# Designing a minibinder for a halobacterial ester cyclase

The target is an ester cyclase from Halobacteria: MASASAPTPTGNERIARRSPEEVASEGNVGLIDEICAEDVLDHSPLGEVRGRDELKAQISGLKESFSDFSATVEDAITEGDTVAMRVTLRGTHDGAFMGIEPTGKPIEVGNMVFTRIEDGVIAERWVQPDMLGMLTQLGAVEPPTA

The starting binder: MKKLTKKEKYEKLAELQKEMDIVFVLIMLLRMKAKKNGGMSEEDEKKMDELKKKYKDLMEQMVEVMRS

Co-folded model of the target and the binder:
């Protein structure tokens, strides 16, 4: 679509960015009570969680699995109530993850996050990381040889 | 449970990741359509439910492939 109209500035991007930047990277999991709906719904290949407490537990678990876990927002685009973010996930595999014993190996993979904002808070997220890349980096799977 | 080699896991996960990526995009496009139209039609609500079910099914298959 060609953009002929002025872009729509939005606080929705600022709200959506707080999850990867402040919660995941800085470890401020309590911030979920401020930035997410009480019944927030999170969809990911790691499972679906509903509610603030389940989301806090999932993020805390990731930070236990990866000791320097971080999520860097590389790009963000906003359309109405939805914010799309291209995110880079990094960390060192120091704890159990999906039944995989710690490997000590670093990860660096892309992640796409679509965030629906409702009434100034995060109501729903769809999270689509490069799981294949992550598992390859950990040595849990092996790509075909050339 | 059948044990898979790391190469077999890679092949299965690659196909699942591709399918999940497609469903992920279709969910997003349907949300954008609903926003443009001021809501979802009954037909689009049914389609959204089907896409969400498929996403969950694919997620469960990925977990199963990773089991030892």
């Amino acid at each position: 679509m060609a953009s002929a109209s002025a872009p729509t500035p939005t606080g929705n991007e600022r709200i959506a960015r707080r999850s990867p930047e402040e919660v995941a990277s800085e470890g401020n999991v309590g911030l979920i009570d401020e930035i997410c709906a009480e019944d927030v719904l999170d969809h990911s290949p790691l499972g679906e969680v509903r509610g603030r407490d389940e989301l806090k537990a999932q993020i805390s678990g990731l930070k236990e699995s990866f000791s320097d876990f971080s999520a860097t927002v590389e790009d963000a685009i906003t359309e109405g109530d939805t914010v799309a973010m291209r995110v880079t996930l990094r960390g060192t595999h120091d704890g159990a993850f999906m039944g995989i014993e710690p490997t000590g190996k670093p990860i660096e993979v892309g992640n796409m996050v679509f965030t629906r904002i409702e009434d100034g808070v995060i109501a729903e997220r769809w999270v689509q990381p490069d799981m294949l890349g992550m598992l390859t980096q950990l040595g849990a799977v092996e790509p075909p040889t050339a | 449970m059948k044990k898979l080699t790391k190469k077999e896991k890679y092949e299965k996960l690659a196909e699942l990741q591709k399918e999940m990526d497609i469903v992920f995009v279709l969910i997003m496009l349907l949300r954008m359509k609903a926003k443009k139209n001021g809501g979802m039609s009954e037909e689009d609500e049914k389609k959204m439910d089907e896409l969400k079910k498929k996403y969950k099914d694919l997620m469960e298959q990925m977990v199963e492939v990773m089991r030892s």

All structures and binding effects here are predicted by computer, not measured at the bench.

## Along the first helix

Q: Good or bad for predicted binding: methionine in place of the binder's Lys6 and glycine in place of its Met28?

A: Bad, by the prediction. Met6 still rests on target residues Ala140 to Glu142 but loses lysine's hydrogen bond to the backbone of Gly139. Glycine, with no side chain, gives up methionine's packing on the target's Thr82 and only grazes Phe114. Either loss could be responsible, and the starting design remains the reference.

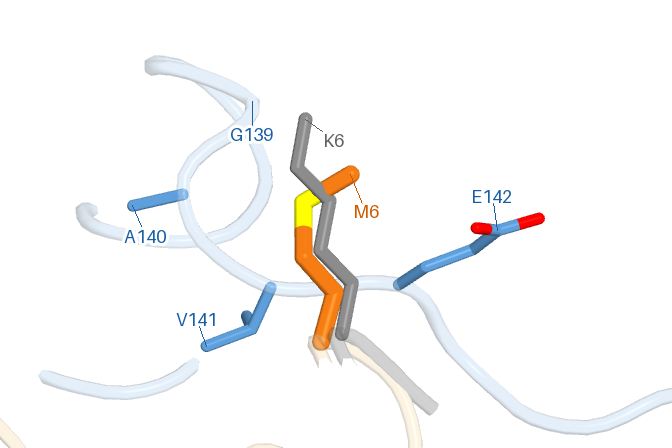
Methionine in place of Lys6 beside target Gly139 to Glu142, with the old side chain gray, the new one orange and target residues blue. These views use one predicted model apiece and draw its polar contacts as dashes; only those that persist from model to model count as bonds in the text.

## Around the target's Asp81 and Trp126

Q: Will proline in place of Arg31 and arginine in place of Lys52 let the binder engage the target more strongly?

A: No, about as strongly in the model, so the reference stays. Pro31 packs on the target's Thr82 and Phe114, losing arginine's salt bridge to Asp81 and hydrogen bond to Thr82. On the second helix, Arg52 gains a salt bridge to the target's Glu124. The trades may cancel.

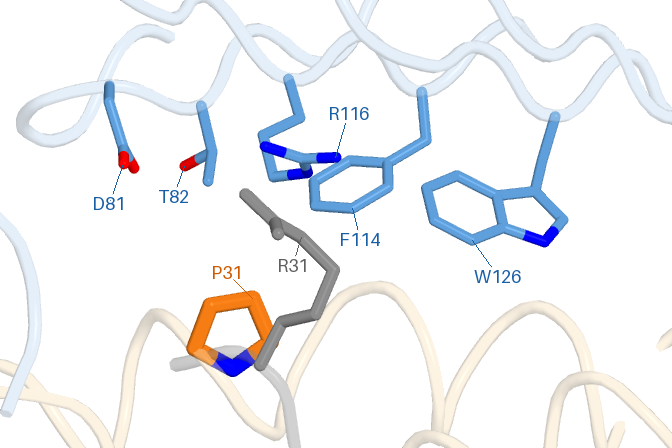
Proline in place of Arg31, with target Asp81, Thr82, Phe114, Arg116 and Trp126.

Q: Do histidine in place of Lys35 and phenylalanine in place of Tyr55 disrupt the binder's association with the target?

A: No, association is predicted to be promoted, and this mutant becomes the reference. Lys35 hardly reached the target's Asp81, whereas histidine settles on Glu79 and Gly80. Phe55 sheds tyrosine's hydrogen bonds to the target's Val127 backbone and Gln128, but keeps touching His43 and adds Trp126. The new packing may outweigh the lost bonds.

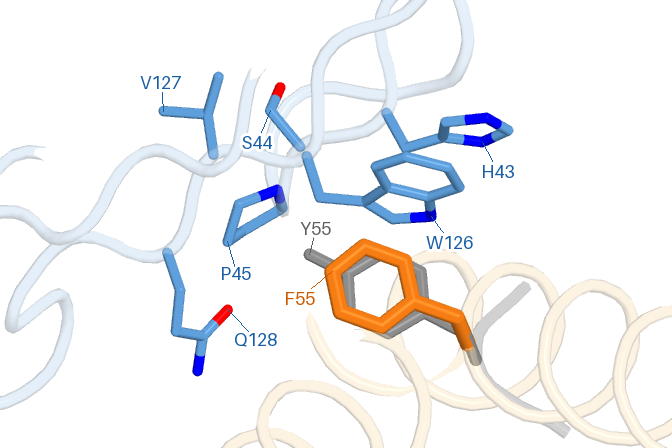
Phenylalanine in place of Tyr55, near target His43, Trp126, Val127 and Gln128.

## The rim of the interface

Q: Good or bad for predicted binding: histidine in place of Arg67?

A: Neither good nor bad, and the reference stands. Arginine, at the end of the second helix, had no lasting contact. Histidine hydrogen-bonds to the backbone of the target's Met98, but a bond at the rim may gain little over one to water.

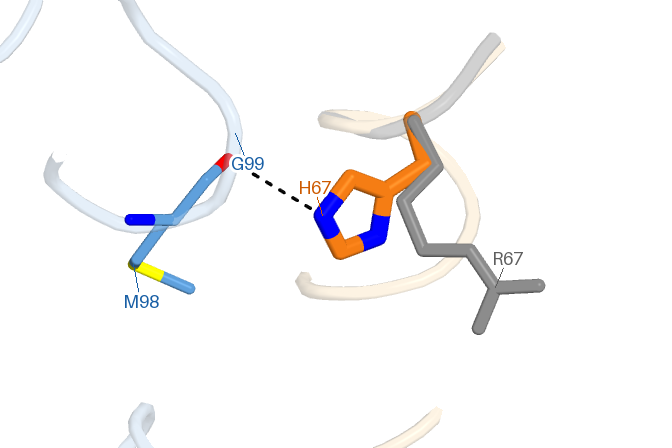
Histidine in place of Arg67, beside target Met98 and Gly99.

Q: Will isoleucine in place of Met28 and phenylalanine in place of Met32 let the binder engage the target more strongly?

A: No, predicted binding is about as strong, and neither change is kept. Ile28 leans on the target's Phe114, as methionine did. Phe32 spreads over the target's Ile77, Glu79 and Thr82, where methionine only brushed Glu79. The contacts don't explain why this brings no gain.

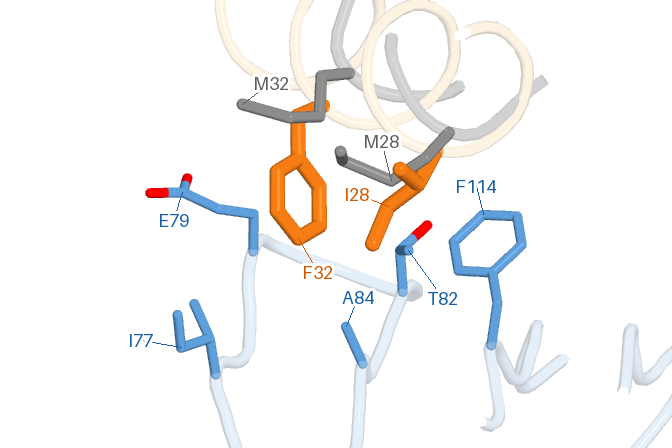
Isoleucine in place of Met28 and phenylalanine in place of Met32, with target Ile77, Glu79, Thr82 and Phe114.

Q: Do leucine in place of Lys7 and glutamate in place of Lys56 disrupt the binder's association with the target?

A: Yes, the modelled association is disrupted, so both are dropped. Lys7 lay against the target's Glu142, while leucine touches Pro144 instead. Glu56 sets a negative charge near the target's Glu48. Both changes remove positive charge beside an acidic residue, which plausibly hurts.

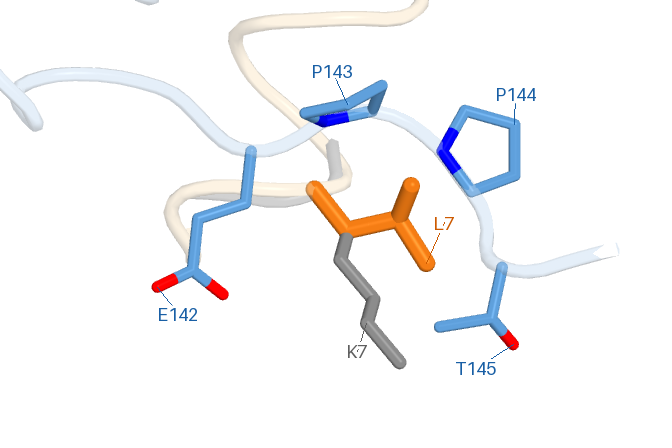
Leucine in place of Lys7, alongside target Glu142 to Thr145.

## The central strands and the patch around the target's Leu132

Q: Good or bad for predicted binding: glutamate in place of Phe24 and methionine in place of Phe55?

A: Bad, and the reference holds. Phe24 covered the target's strand residues Met112, Phe114, Trp126 and Gln128. In the mutant the binder shifts, carrying Glu24 toward the target's His43 and Ser44, while Met55 exchanges His43 and Trp126 for Pro45. A charged group probably suits the greasy strand surface poorly, though both rings went at once.

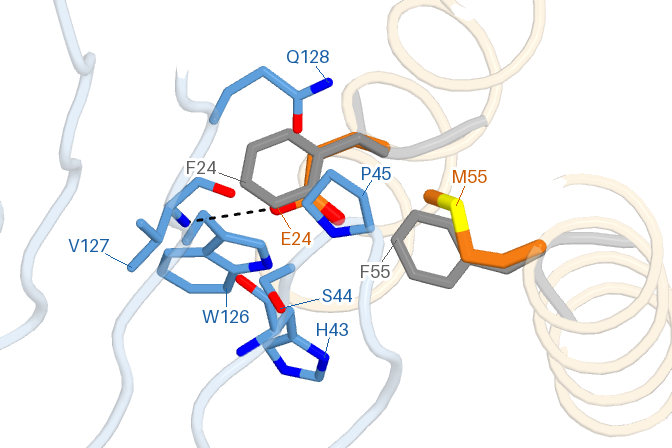
Glutamate in place of Phe24 and methionine in place of Phe55, with the old binder laid onto the new pose near target His43 to Pro45 and Trp126 to Gln128.

Q: Will glutamine in place of Leu13 and valine in place of Gln17 let the binder engage the target more strongly?

A: No, far less strongly by the prediction, and the mutant is discarded. Gln17 hydrogen-bonded to the backbone of the target's Pro129, Met131 and Leu132, which valine's side chain cannot do. Gln13 brings a polar group toward the target's hydrophobic Leu132, Leu135 and Val141. No reliable pose emerges, so these explanations are inferences.

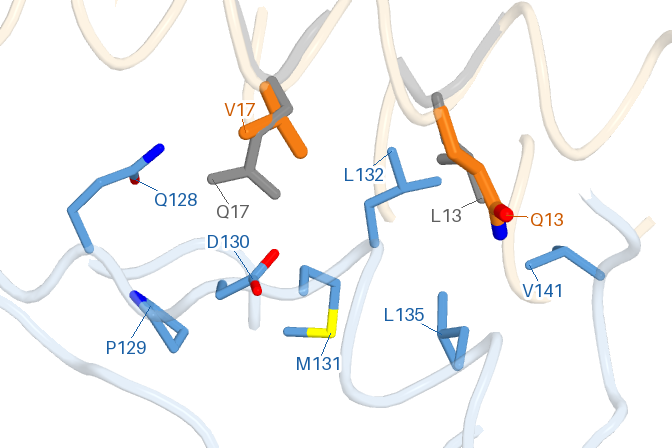
Glutamine in place of Leu13 and valine in place of Gln17, laid onto the reference pose beside target Gln128 to Leu132, Leu135 and Val141.

Q: Do asparagine in place of Lys6 and tryptophan in place of Tyr10 disrupt the binder's association with the target?

A: Yes, association is predicted to suffer, and neither is kept. Trp10 preserves tyrosine's packing on the target's Leu132 and Val141 to Pro144, adding a hydrogen bond to Thr136. Asn6, like methionine earlier, loses the bond to the target's Gly139, making it the likelier cause.

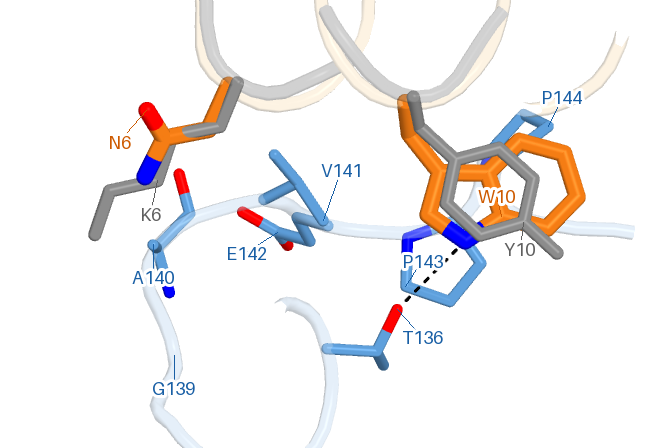
Asparagine in place of Lys6 and tryptophan in place of Tyr10, with target Thr136 and Gly139 to Pro144.

Q: Good or bad for predicted binding: isoleucine in place of Tyr10 and tyrosine in place of Phe24?

A: Very bad, so the reference stays. The binder has no dependable pose to inspect. Isoleucine may be too small to span the target's Leu132 and C-terminal tail as tyrosine did, or the hydroxyl of Tyr24 may fit poorly against the strands.

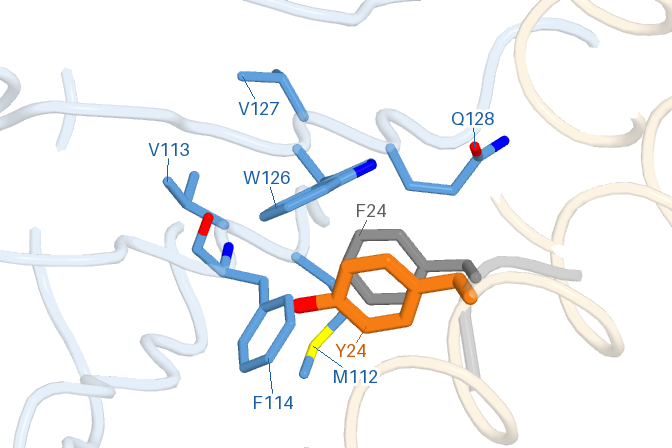
Tyrosine in place of Phe24, by target Met112 to Phe114 and Trp126 to Gln128.

Q: Will valine in place of Leu13 let the binder engage the target more strongly?

A: Yes, more strongly in the model, giving a new reference. Leucine only skimmed the target's Leu132 and Leu135, while valine packs on both. The binder's Ala14 now meets Leu132, its Gln17 meets Asp130, and its Lys7 hydrogen-bonds to Thr145. The smaller side chain seems to let the helix seat more snugly.

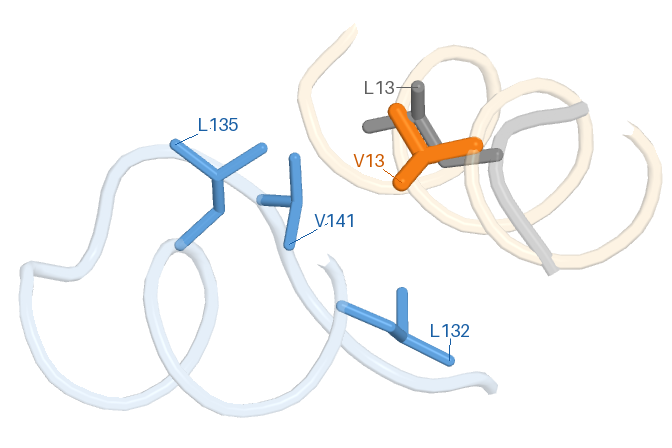
Valine in place of Leu13, facing target Leu132, Leu135 and Val141.

Q: Do glutamate in place of Lys6 and glutamate in place of Asp21 disrupt the binder's association with the target?

A: Yes, the computed association is severely disrupted, and both are dropped. Glu6 loses the bond to the target's Gly139 and puts a like charge beside Glu142. The longer Glu21 still touches the target's Gln128 but lacks aspartate's hydrogen bond to it. The binder's Lys7 and Gln17 also lose their bonds to Thr145 and Pro129, respectively.

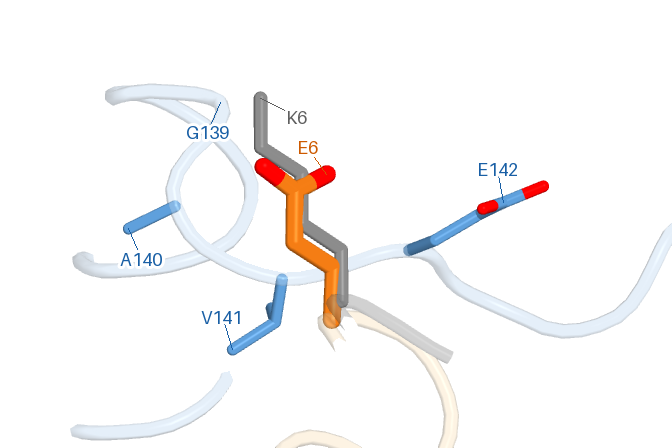
Glutamate in place of Lys6, next to target Gly139 to Glu142.

## The target's loops around Pro45 and Gly80, and its Leu132 patch

Q: Good or bad for predicted binding: alanine in place of Val13 and phenylalanine in place of Met59?

A: Bad, leaving the reference unchanged. Alanine scarcely reaches the target's Leu132 and loses Leu135. Phe59 keeps methionine's contacts with target His43 to Pro45 but loses Gly47 and Glu48, perhaps because a rigid ring follows the loop less well.

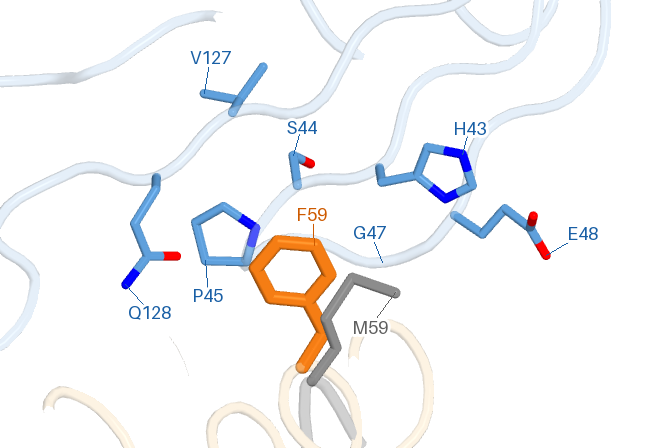
Phenylalanine in place of Met59, with target His43 to Pro45, Gly47 and Glu48.

Q: Will isoleucine in place of Val13 and leucine in place of His35 let the binder engage the target more strongly?

A: No, less strongly according to the model, so neither is kept. Ile13 touches the same target leucines as valine. Leu35 loses contact with the target's Gly80 and cannot make the hydrogen bond that histidine makes to Glu79 in this reference. That may be the cost, although extra bulk at position 13 could also matter.

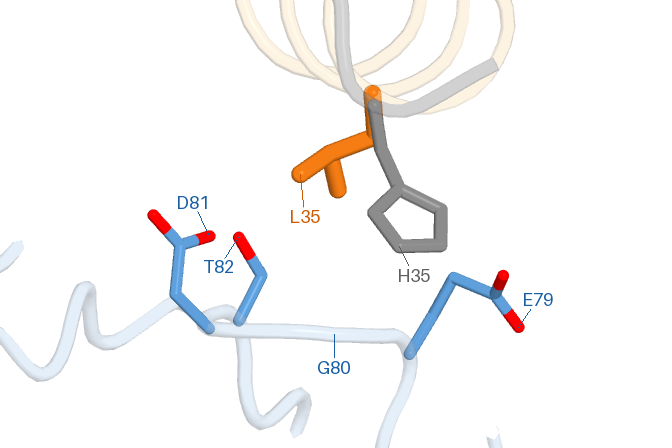
Leucine in place of His35, beside target Glu79 to Thr82.

Q: Do lysine in place of Met28 and tyrosine in place of Met59 disrupt the binder's association with the target?

A: Yes, predicted association is badly disrupted, and the reference stands. With no trustworthy pose, the cause is uncertain. Lysine brings a positive charge toward the target's Phe114, while tyrosine again puts a ring where flexible methionine followed the Pro45 loop.

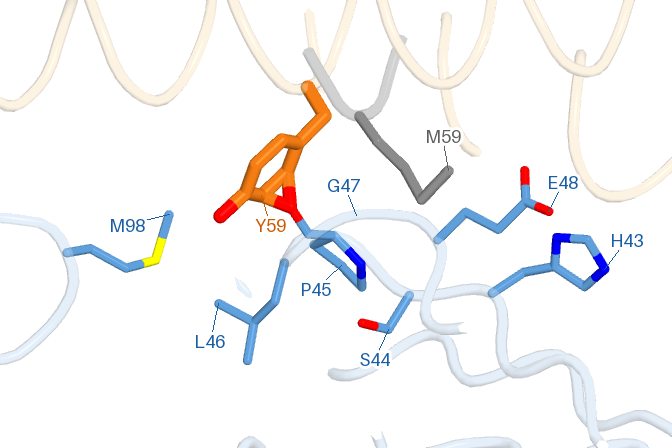
Tyrosine in place of Met59, near target His43 to Glu48 and Met98.

## Both helices against the target

Q: Good or bad for predicted binding: arginine in place of Phe55 and valine in place of Met66?

A: Good, and this mutant becomes the reference. Where phenylalanine only packed, arginine hydrogen-bonds to the target's Gln128 and to the backbone of His43 and Val127. Val66 keeps the target's Leu135 and trades Met98 and Val141 for Ile100. The gain comes even as the binder's Arg31 loses its salt bridge to Asp81. The new bonds are an appealing explanation, but valine may contribute.

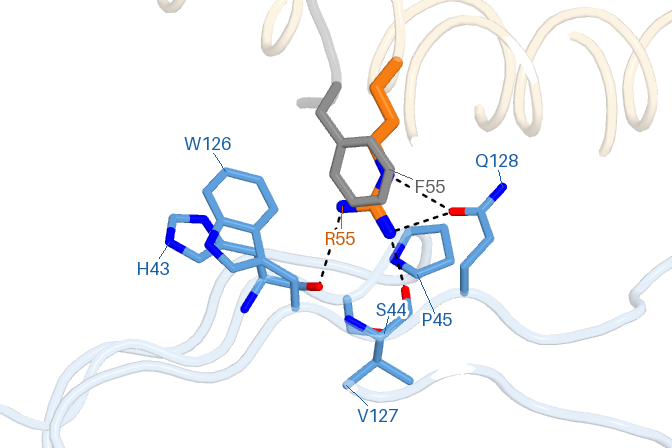
Arginine in place of Phe55, among target His43 to Pro45 and Trp126 to Gln128.

Q: Will tryptophan in place of Tyr10 and glutamate in place of Met28 let the binder engage the target more strongly?

A: No, about as strongly in the prediction, so the reference stays. Trp10 again keeps tyrosine's packing and bonds to the target's Thr136. Glu28 lies on the target's Phe114 and Trp126 as methionine did, suggesting that this position need not be strictly hydrophobic.

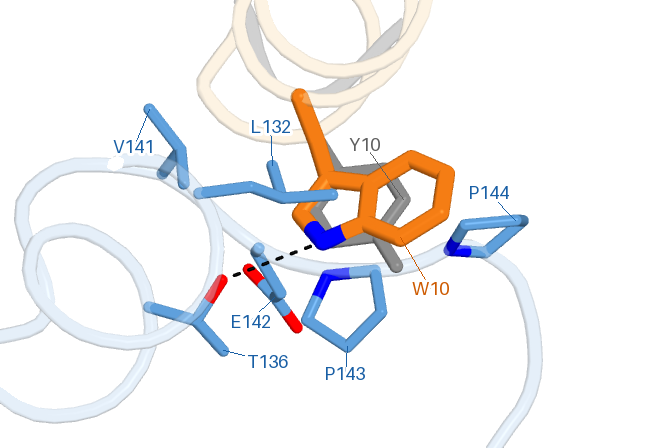
Tryptophan in place of Tyr10, with target Leu132, Thr136 and Val141 to Pro144.

## What this target wants

The best design carries valine in place of Leu13, histidine in place of Lys35, arginine in place of Tyr55 and valine in place of Met66. It is predicted to bind far better than the starting design, with a confidently modelled interface.

Its sequence: MKKLTKKEKYEKVAELQKEMDIVFVLIMLLRMKAHKNGGMSEEDEKKMDELKKKRKDLMEQMVEVVRS

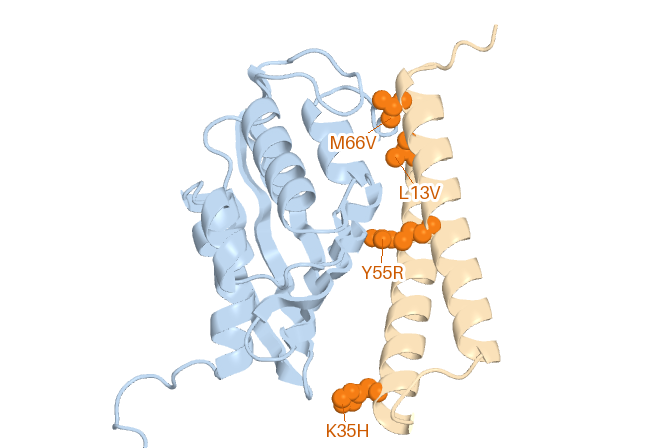
The whole complex, with the target pale blue, the binder pale orange and side chains that differ from the start as orange spheres.

On the binder's first helix, the predictions favor lysines at 6 and 7 and a large aromatic ring at 10 against the target's tail, with compact valine at 13 against Leu132. They favor keeping Gln17 and Asp21 for hydrogen bonds to the target's Gln128 to Leu132 stretch, Phe24 on its strands, and histidine at 35 by Glu79. On the second helix, they favor arginine at 55 to bond with the target's backbone, flexible methionine at 59 and hydrophobic valine at 66.

The predictions argue against acidic residues near the target's Glu142 and Glu48, glutamate or tyrosine at binder position 24, glycine or lysine at 28, and rings at 59. Most of these preferences come from paired changes and are tentative, since valine at 13 is the only gain traced to a single change.